# Shaping an antibody interface on 2Fe-2S ferredoxin-5

The starting design is an antibody Fv that meets 2Fe-2S ferredoxin-5 from Aneurinibacillus mainly through its VH loops, with VL adding charged contacts. All structures and outcomes here are computed predictions, and none comes from an experiment.

Target sequence: MAKVTFVPSGRSVEARQGETILRAASRARVPITQRCGGNGSCTMCKVRIDGDSKVSPPCEIEKRWISSAELARGVRLACQTKIQGTTRVSLPQSKLAAVVQAQLAEQRERREGQEKTQE

Starting design, numbered sequentially along each chain: VH: QVQLQQSGPRLVRPSQTLSLTCAISGDSVSSQYRIWSWIRQSPSRGLEWLGRTHVQIPEVNKYAVSVESRITVNPDTSRNQFTLQLNSVTPEDTALYYCARAGGGFSEGYALKYWGQGTLVTVSS VL: QSALTQPASVSGSPGQSITISCTGTSSDVGGFDEVHWYQQHPDKAPKVLLYEVSERASGVSSRFSGSKSGNTASLTISGLQAEDQADYHCQSEDSDDRRVFGGGTKLTVL

Folding the sequences together gives this model.
């Protein structure tokens, strides 16, 4: 078993060697977008791996969809990348999550402004 | 802790081959997502990236245009090191040479985080 | 391959803020968020300060910040201190996946 940590959420799960990042994310309740059902025929499941992570080498499917420059930077397909040890995975922030975060920040600013005037 | 230790000659004659070695401790030359580069520095040209190697993704290997006809960067997994060979040197190749590592992951990015101590190489008769 | 353009020198007094520019083209600085900044003290190897435009490397003070607009990246150092006196280099990736350095900027703390 190996610990897989997802950022920015901070969620983690213990994964078996050979389990894909996509399945580990599902068990950790971390959503990863996909269209191809994990068959590697699309790029919706792109994630970025931290440099100390232990995962399978890039496969031919990944080399077809991901440039060598991106692969060198840790970009992988979650559906094709198998866990081999401790792994840290970064996920792109969704547009909906970005909108929610912006609304929460605006609410914090208004609440802080009201606290100042009510001193 | 990761350390990069350089070795090689400090004086090379014109038309000869410059060979430098970068020995790695605290890491492996074949580690996944490790990018191993050579950089040189001179007063006239500043910092100049020369090339890189990656053991597991050889498609990443690349050289600077200015030296690509003369340069080879090779990993040596058995000795946990990588080397620079620059053929047919001229006085214009006189510089302080560094080896460096990029991590390739999101927490270190693609920046050159670990550097060797530098080797001043003079190309002169 | 063309070097990125940096001012040759900048200066400031302790406590001030200064900004060092790094100008390239749409094929490097303008085309990618792969701009890195290095600090180099005399007789030492460069040390990464910022990566990917604005991300601080581990152990780097929050006095160092970075941004990018168009083909120009900027390093800002607030609250200047004597130990900030050094050379500063920017570096970008280009469209051929090669590394391109700027010419370097000598920062003098007065």
């Amino acid at each position: 078993m190996a610990k897989v940590t997802f950022v920015p959420s901070g969620r983690s799960v213990e994964a078996r060697q050979g389990e894909t990042i996509l399945r580990a994310a599902s068990r950790a309740r971390v959503p990863i977008t996909q269209r191809c059902g994990g068959n590697g025929s699309c790029t919706m499941c792109k994630v970025r791996i931290d440099g100390d992570s232990k995962v399978s080498p890039p496969c031919e499917i990944e080399k077809r969809w991901i440039s060598s420059a991106e692969l060198a930077r840790g970009v992988r397909l979650a559906c094709q990348t198998k866990i081999q040890g401790t792994t840290r995975v970064s996920l792109p922030q969704s547009k909906l999550a970005a909108v929610v975060q912006a609304q929460l920040a605006e609410q914090r600013e208004r609440r802080e402004g009201q606290e100042k005037t009510q001193e | 802790q990761v350390q990069l230790q350089q070795s090689g000659p400090r004086l090379v004659r014109p038309s000869q081959t410059l060979s430098l070695t970068c020995a790695i401790s605290g890491d492996s030359v074949s580690s996944q997502y490790r990018i191993w580069s050579w950089i040189r520095q001179s007063p006239s040209r500043g910092l100049e990236w020369l090339g890189r190697t990656h053991v597991q993704i050889p498609e990443v290997n690349k050289y600077a245009v200015s030296v690509e006809s003369r340069i080879t960067v090779n990993p040596d997994t058995s000795r946990n090191q990588f080397t620079l060979q620059l053929n047919s040197v001229t006085p214009e190749d006189t510089a302080l040479y560094y080896c460096a590592r990029a991590g390739g992951g999101f927490s270190e990015g693609y920046a050159l985080k670990y550097w060797g101590q530098g080797t001043l190489v003079t190309v002169s008769s | 391959q063309s070097a990125l353009t940096q001012p040759a020198s900048v200066s400031g007094s302790p406590g001030q803020s200064i900004t060092i520019s790094c100008t390239g083209t749409s094929s490097d600085v303008g085309g990618f968020d792969e701009v890195h900044w290095y600090q180099q003290h005399p007789d030492k190897a460069p040390k990464v300060l910022l990566y990917e435009v604005s991300e601080r490397a581990s152990g780097v003070s929050s006095r160092f910040s970075g941004s990018k607009s168009g083909n120009t990246a900027s390093l800002t150092i607030s609250g200047l201190q004597a130990e900030d006196q050094a050379d500063y280099h920017c570096q970008s990736e280009d469209s051929d996946d090669r590394r391109v350095f700027g010419g370097g900027t000598k920062l003098t703390v007065l």

In CDR-H1, VH Q32, Y33 and R34 lie along the target's I49 to S56 stretch. In CDR-H2, VH I57 and V60 rest on the target helix bearing S68, L71 and A72. CDR-H3 lays VH F106 across the target's strands and VH Y110 against target R73. VL E34, E93 and D97 form salt bridges with that same arginine.

## CDR-H1 and CDR-H2 on the loop and helix

What does VH Q32L do in CDR-H1? It is computed to be favorable. Glutamine touches target V55 and hydrogen-bonds to the backbone of V55 and S56. Leucine gives up those bonds and lies against both V55 and P57, suggesting that this patch suits a nonpolar partner. A salt bridge also appears between VH E59 and target K63. The variant becomes the current lead.

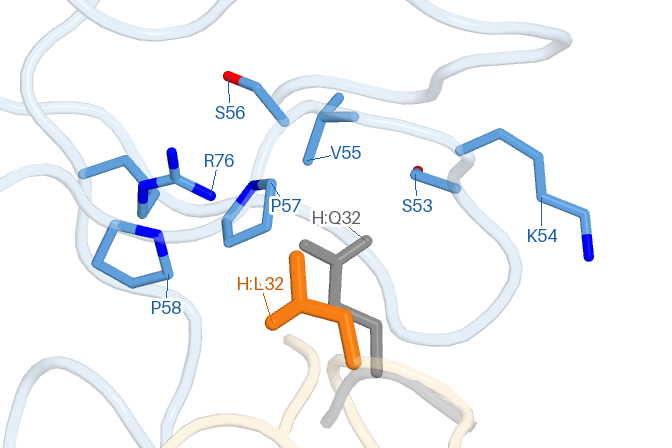
VH Q32L near target V55, S56 and P57, with the old side chain gray, the new one orange and target residues blue. The close-ups each come from a single predicted structure, whose polar contacts are dashed; the discussion ignores those that don't recur across predictions.

How does VH V60F fare in CDR-H2? Computed binding goes up. Valine meets target S68 and A72, and phenylalanine adds A69. These small helix residues plausibly leave room for a broad ring. VH I57 also gains contact with S68 and A72, although the VL E52 salt bridge to target R48 is among the contacts lost. This substitution is carried forward.

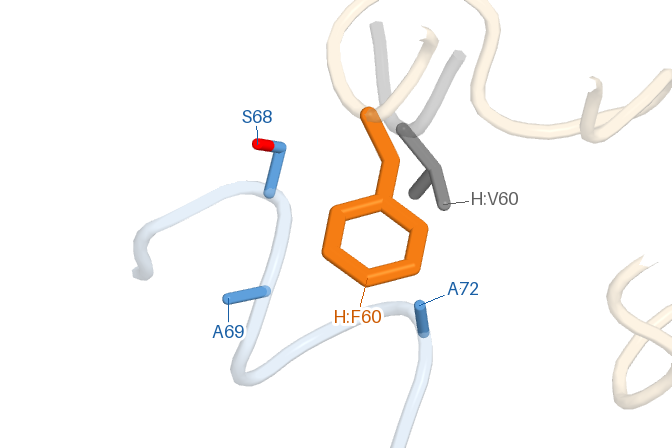
VH V60F beside target S68, A69 and A72.

## Around target A69, A72 and G51

Does VL D97E, a longer acid in CDR-L3, matter? Predicted binding is about the same. Aspartate only grazes target A69, while glutamate settles against it, and VH E59 loses some contact with target K63. An alanine offers the charge no partner, which may explain why the extra reach earns nothing. The current lead stays.

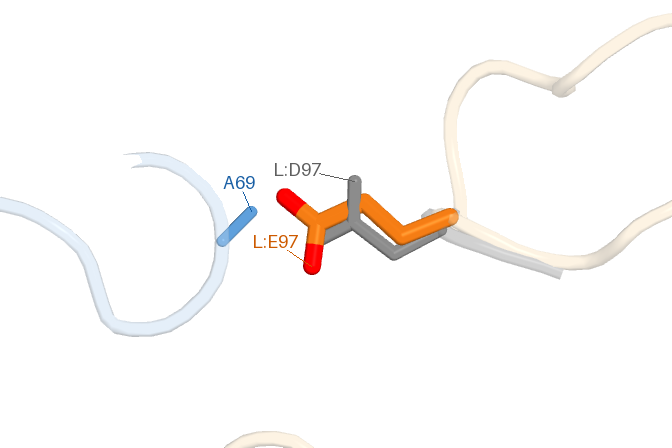
VL D97E next to target A69.

What follows from VH Y33F+F60V? The pair runs level with the current lead in silico and is not kept. VH F33 retains tyrosine's contacts with target I49, G51, V55 and G74 and adds S53, but cannot hydrogen-bond to R76. VH V60 touches only target A72. Since phenylalanine at 60 helped earlier, the substitutions may offset each other, but Y33F is not tested alone.

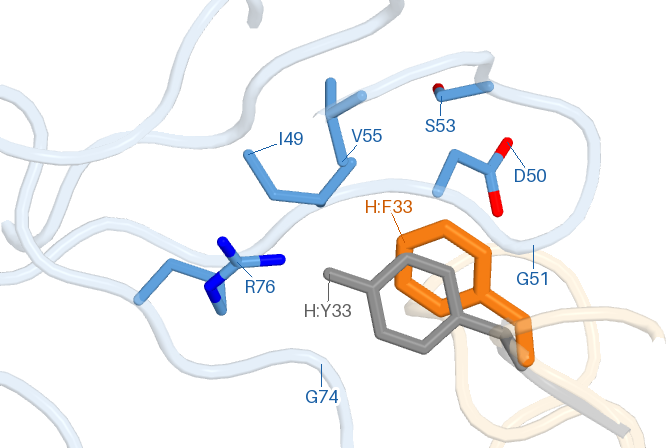
VH Y33F among target I49, G51, V55, G74 and R76.

And VH H54Y, in CDR-H2? It is computed to be neutral. Either ring leans on target A72. Elsewhere, VH G105 gains hydrogen bonds to target R48 and R73, while VH F106 loses its backbone bond to target D50. Contacts seem to be traded without net benefit, and the current lead keeps histidine.

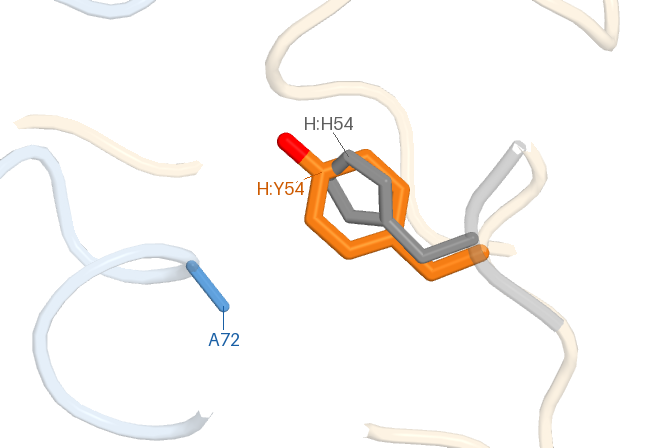
VH H54Y beside target A72.

What happens with VH G104S + VL E93R, in CDR-H3 and CDR-L3? This variant is predicted to bind better. Glycine hardly reaches target D50 and G51, whereas serine hydrogen-bonds to D50 and sits against G51, with a bond between their backbones. VH S107 meanwhile loses its bonds to D50.

VL R93 replaces a salt bridge to target R73 with a nearby like charge, while VL D97 regains its own bridge to R73. The serine looks the likelier source of the gain, but neither substitution is isolated. Both enter the current lead.

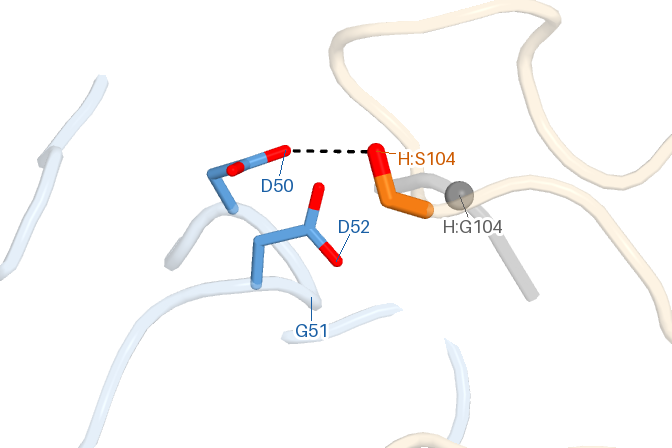
VH G104S near target D50, G51 and D52.

## The G51 loop and the neighboring helix

What is the effect of VH Y33T? Computed binding goes down sharply. Tyrosine lies against target I49, G51 and G74 and hydrogen-bonds to R76. Threonine manages only a hydrogen bond to the G51 backbone, and VH E59 loses its links to target K63 and S68. A hydroxyl on a short side chain apparently cannot replace the ring's bulk, so tyrosine stays.

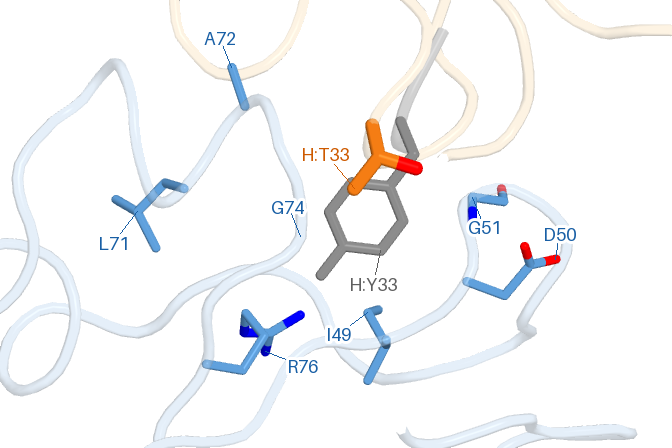
VH Y33T with target I49, G51, G74 and R76.

How does VH R34Q+I57V compare? It underperforms by a wide margin in silico and is set aside. VH R34 forms a salt bridge with target D52 and a hydrogen bond to the G51 backbone, while neutral glutamine merely brushes G51. Valine at VH 57 keeps target S68 and L71 but loses P58 and A72. VH S104 also loses its hydrogen bonds, so both polar anchoring and nonpolar fit appear to suffer.

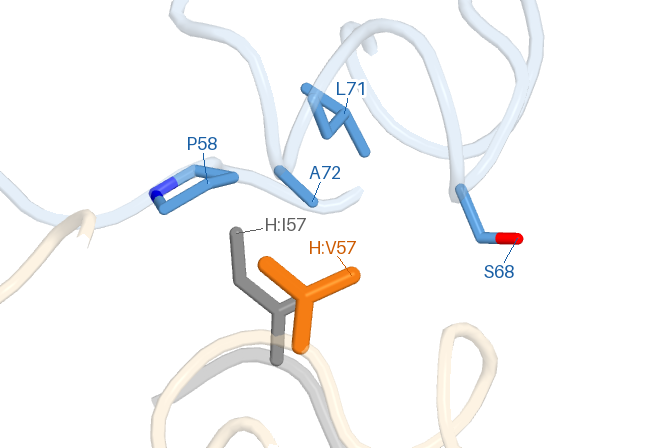
VH I57V, one substitution of the pair, near target P58, S68, L71 and A72.

What about VH Y33R? It is computed to be strongly unfavorable and is dropped. The variant cannot be placed reliably on the target, so its contacts offer no explanation. One possibility is that a flexible cation fits poorly where the ring met target I49, G51 and G74, especially with the positive R76 nearby.

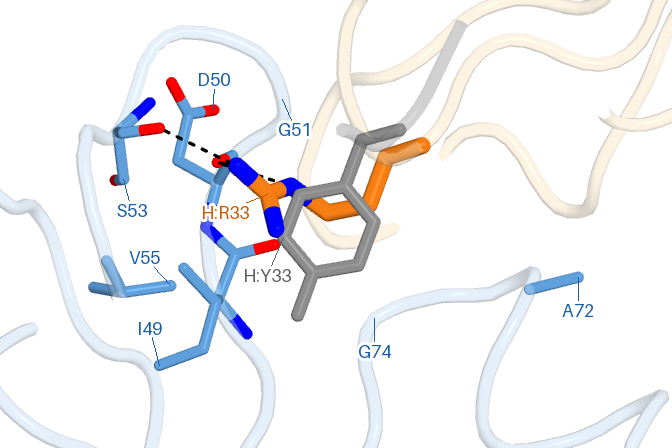
VH Y33R with target I49, G51, V55 and G74.

What does VH I57V do by itself? It is predicted to bind worse. Removing a methyl group again costs contact with target P58 and A72, suggesting that isoleucine's reach is needed to span loop and helix. The decline is smaller than with R34Q+I57V, which implies that R34Q does harm of its own in that pair. The current lead keeps isoleucine.

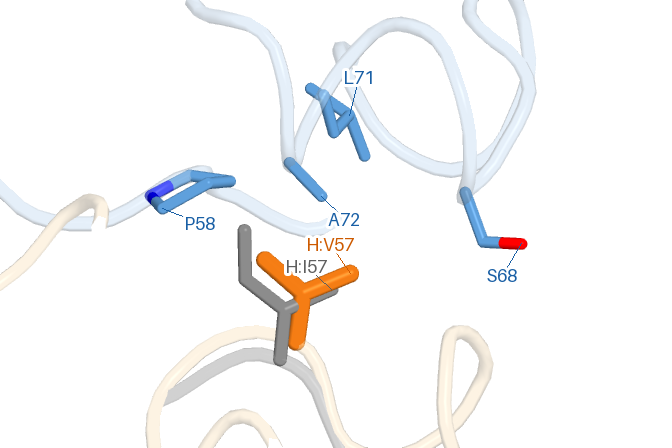
VH I57V beside target P58, S68, L71 and A72.

## The CDR-H3 edge and the helix face

Does VH S107T change anything? Computed binding holds steady. In the current lead, this CDR-H3 serine only skims target D50, and threonine makes no lasting contact with the target. The position seems too peripheral for an added methyl group to matter, and the substitution is not adopted.

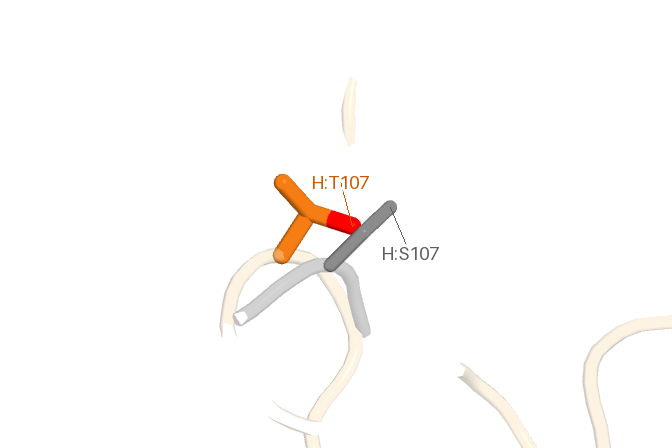
VH S107T, with no target residue close enough to be drawn.

Where does VH F60V + VL E34Y land? The combination is predicted to bind far worse. Valine retains target S68 but gives up A69 and A72. In CDR-L1, tyrosine rests against target R73 without glutamate's salt bridge. VH S104 and F106 also lose hydrogen bonds to target D50. Reduced helix coverage and lost charge pairing may both contribute, and neither substitution is kept.

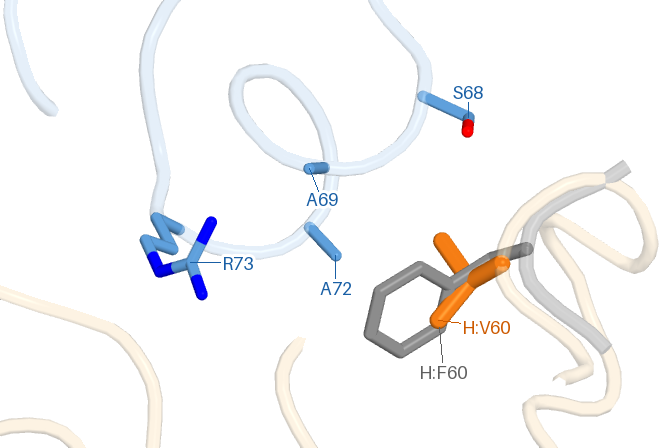
VH F60V near target S68, A69, A72 and R73.

How does the interface respond to VH I57Y? Computed binding drops steeply. Tyrosine still meets target P58, L71 and A72, but no longer S68. Its neighbors VH E59 and F60 lose their hold on S68 too, and the E59 salt bridge to target K63 disappears. The larger ring probably displaces CDR-H2. With valine apparently too small and tyrosine too bulky, isoleucine remains.

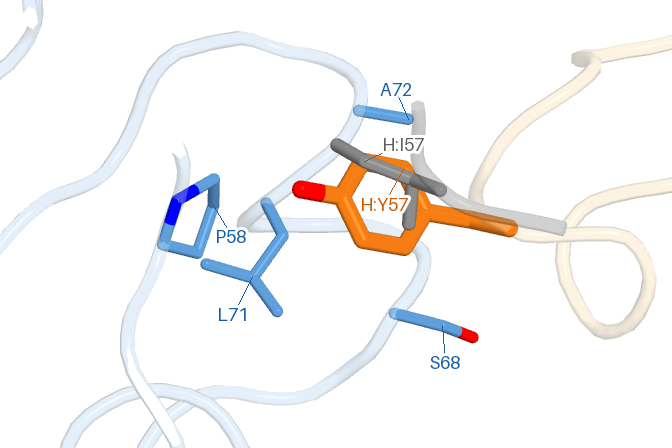
VH I57Y among target P58, S68, L71 and A72.

## CDR-H3 on the strands

What comes of VH F106P+Y110W? It underperforms the current lead in silico and is not retained. Phenylalanine covers target V7, R48, D50, R88, V89 and S90, and its backbone hydrogen-bonds to D50. Proline, which is smaller and lacks a backbone NH, touches only R48 and D50 and loses that bond. Tryptophan stays against target R73 but lacks tyrosine's hydrogen bond to its backbone. VH E108 also comes near the like-charged target D52. The cost cannot be divided between the substitutions.

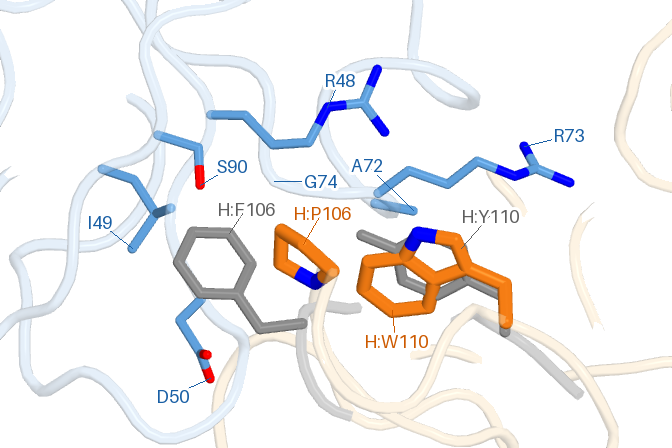
VH F106P+Y110W with target R48, D50, R73 and S90.

What does VH I35R+F106R give? It is computed to be highly unfavorable and is discarded. In the current lead, VH I35 of CDR-H1 scarcely reaches target A72, while VH F106 spreads over the strands. No dependable pose emerges for the variant, so its contacts are unknown. Repulsion from target R48 and R88 is plausible at position 106, but either arginine could be responsible.

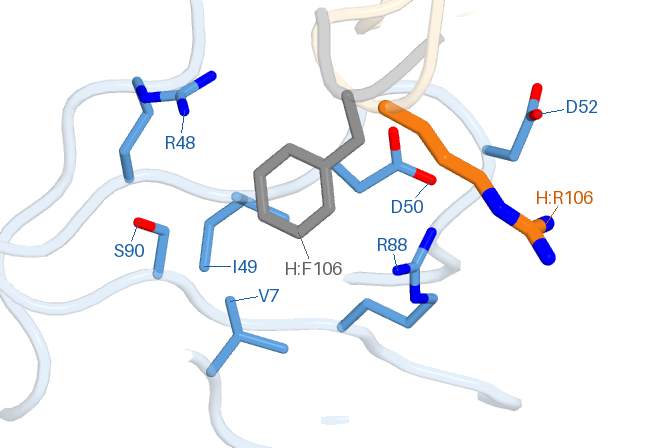
VH F106R, with the variant laid onto the earlier design's pose, near target V7, R48, D50, R88 and S90.

## The whole interface

The best design overall carries VH Q32L+V60F+G104S and VL E93R. It is predicted to bind far better than the starting design, and its interface is modelled with confidence.

Final design: VH: QVQLQQSGPRLVRPSQTLSLTCAISGDSVSSLYRIWSWIRQSPSRGLEWLGRTHVQIPEFNKYAVSVESRITVNPDTSRNQFTLQLNSVTPEDTALYYCARAGSGFSEGYALKYWGQGTLVTVSS VL: QSALTQPASVSGSPGQSITISCTGTSSDVGGFDEVHWYQQHPDKAPKVLLYEVSERASGVSSRFSGSKSGNTASLTISGLQAEDQADYHCQSRDSDDRRVFGGGTKLTVL

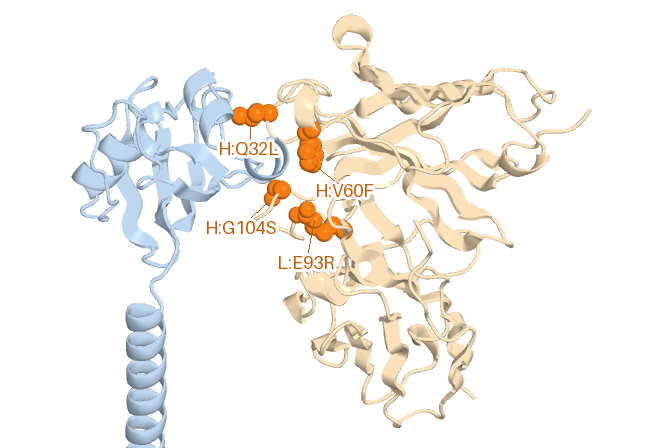
The final complex, with the target pale blue, the binder pale orange and side chains that differ from the start as orange spheres.

The predictions favor well-sized nonpolar and aromatic side chains along the target's loop and helix. That means leucine at VH 32 against target V55 and P57, an aromatic ring at VH 33 against I49, G51 and G74, isoleucine at VH 57 between P58 and the helix, and phenylalanine at VH 60 over S68, A69 and A72. VH F106 on the strands and VH Y110 at target R73 also appear worth keeping, though they are changed only in pairs.

Among polar contacts, the predictions favor VH R34 opposite target D52. The best design also places VH S104 at target D50, VH E59 at target K63, and VL E34 and D97 at target R73. VL R93 arrives together with VH S104, so it is no evidence that R73 welcomes a positive neighbor.

The changes to avoid are threonine or arginine at VH 33, valine or tyrosine at VH 57, and probably any that remove the charge at VH 34 or VL 34, or the ring at VH 60 or VH 106.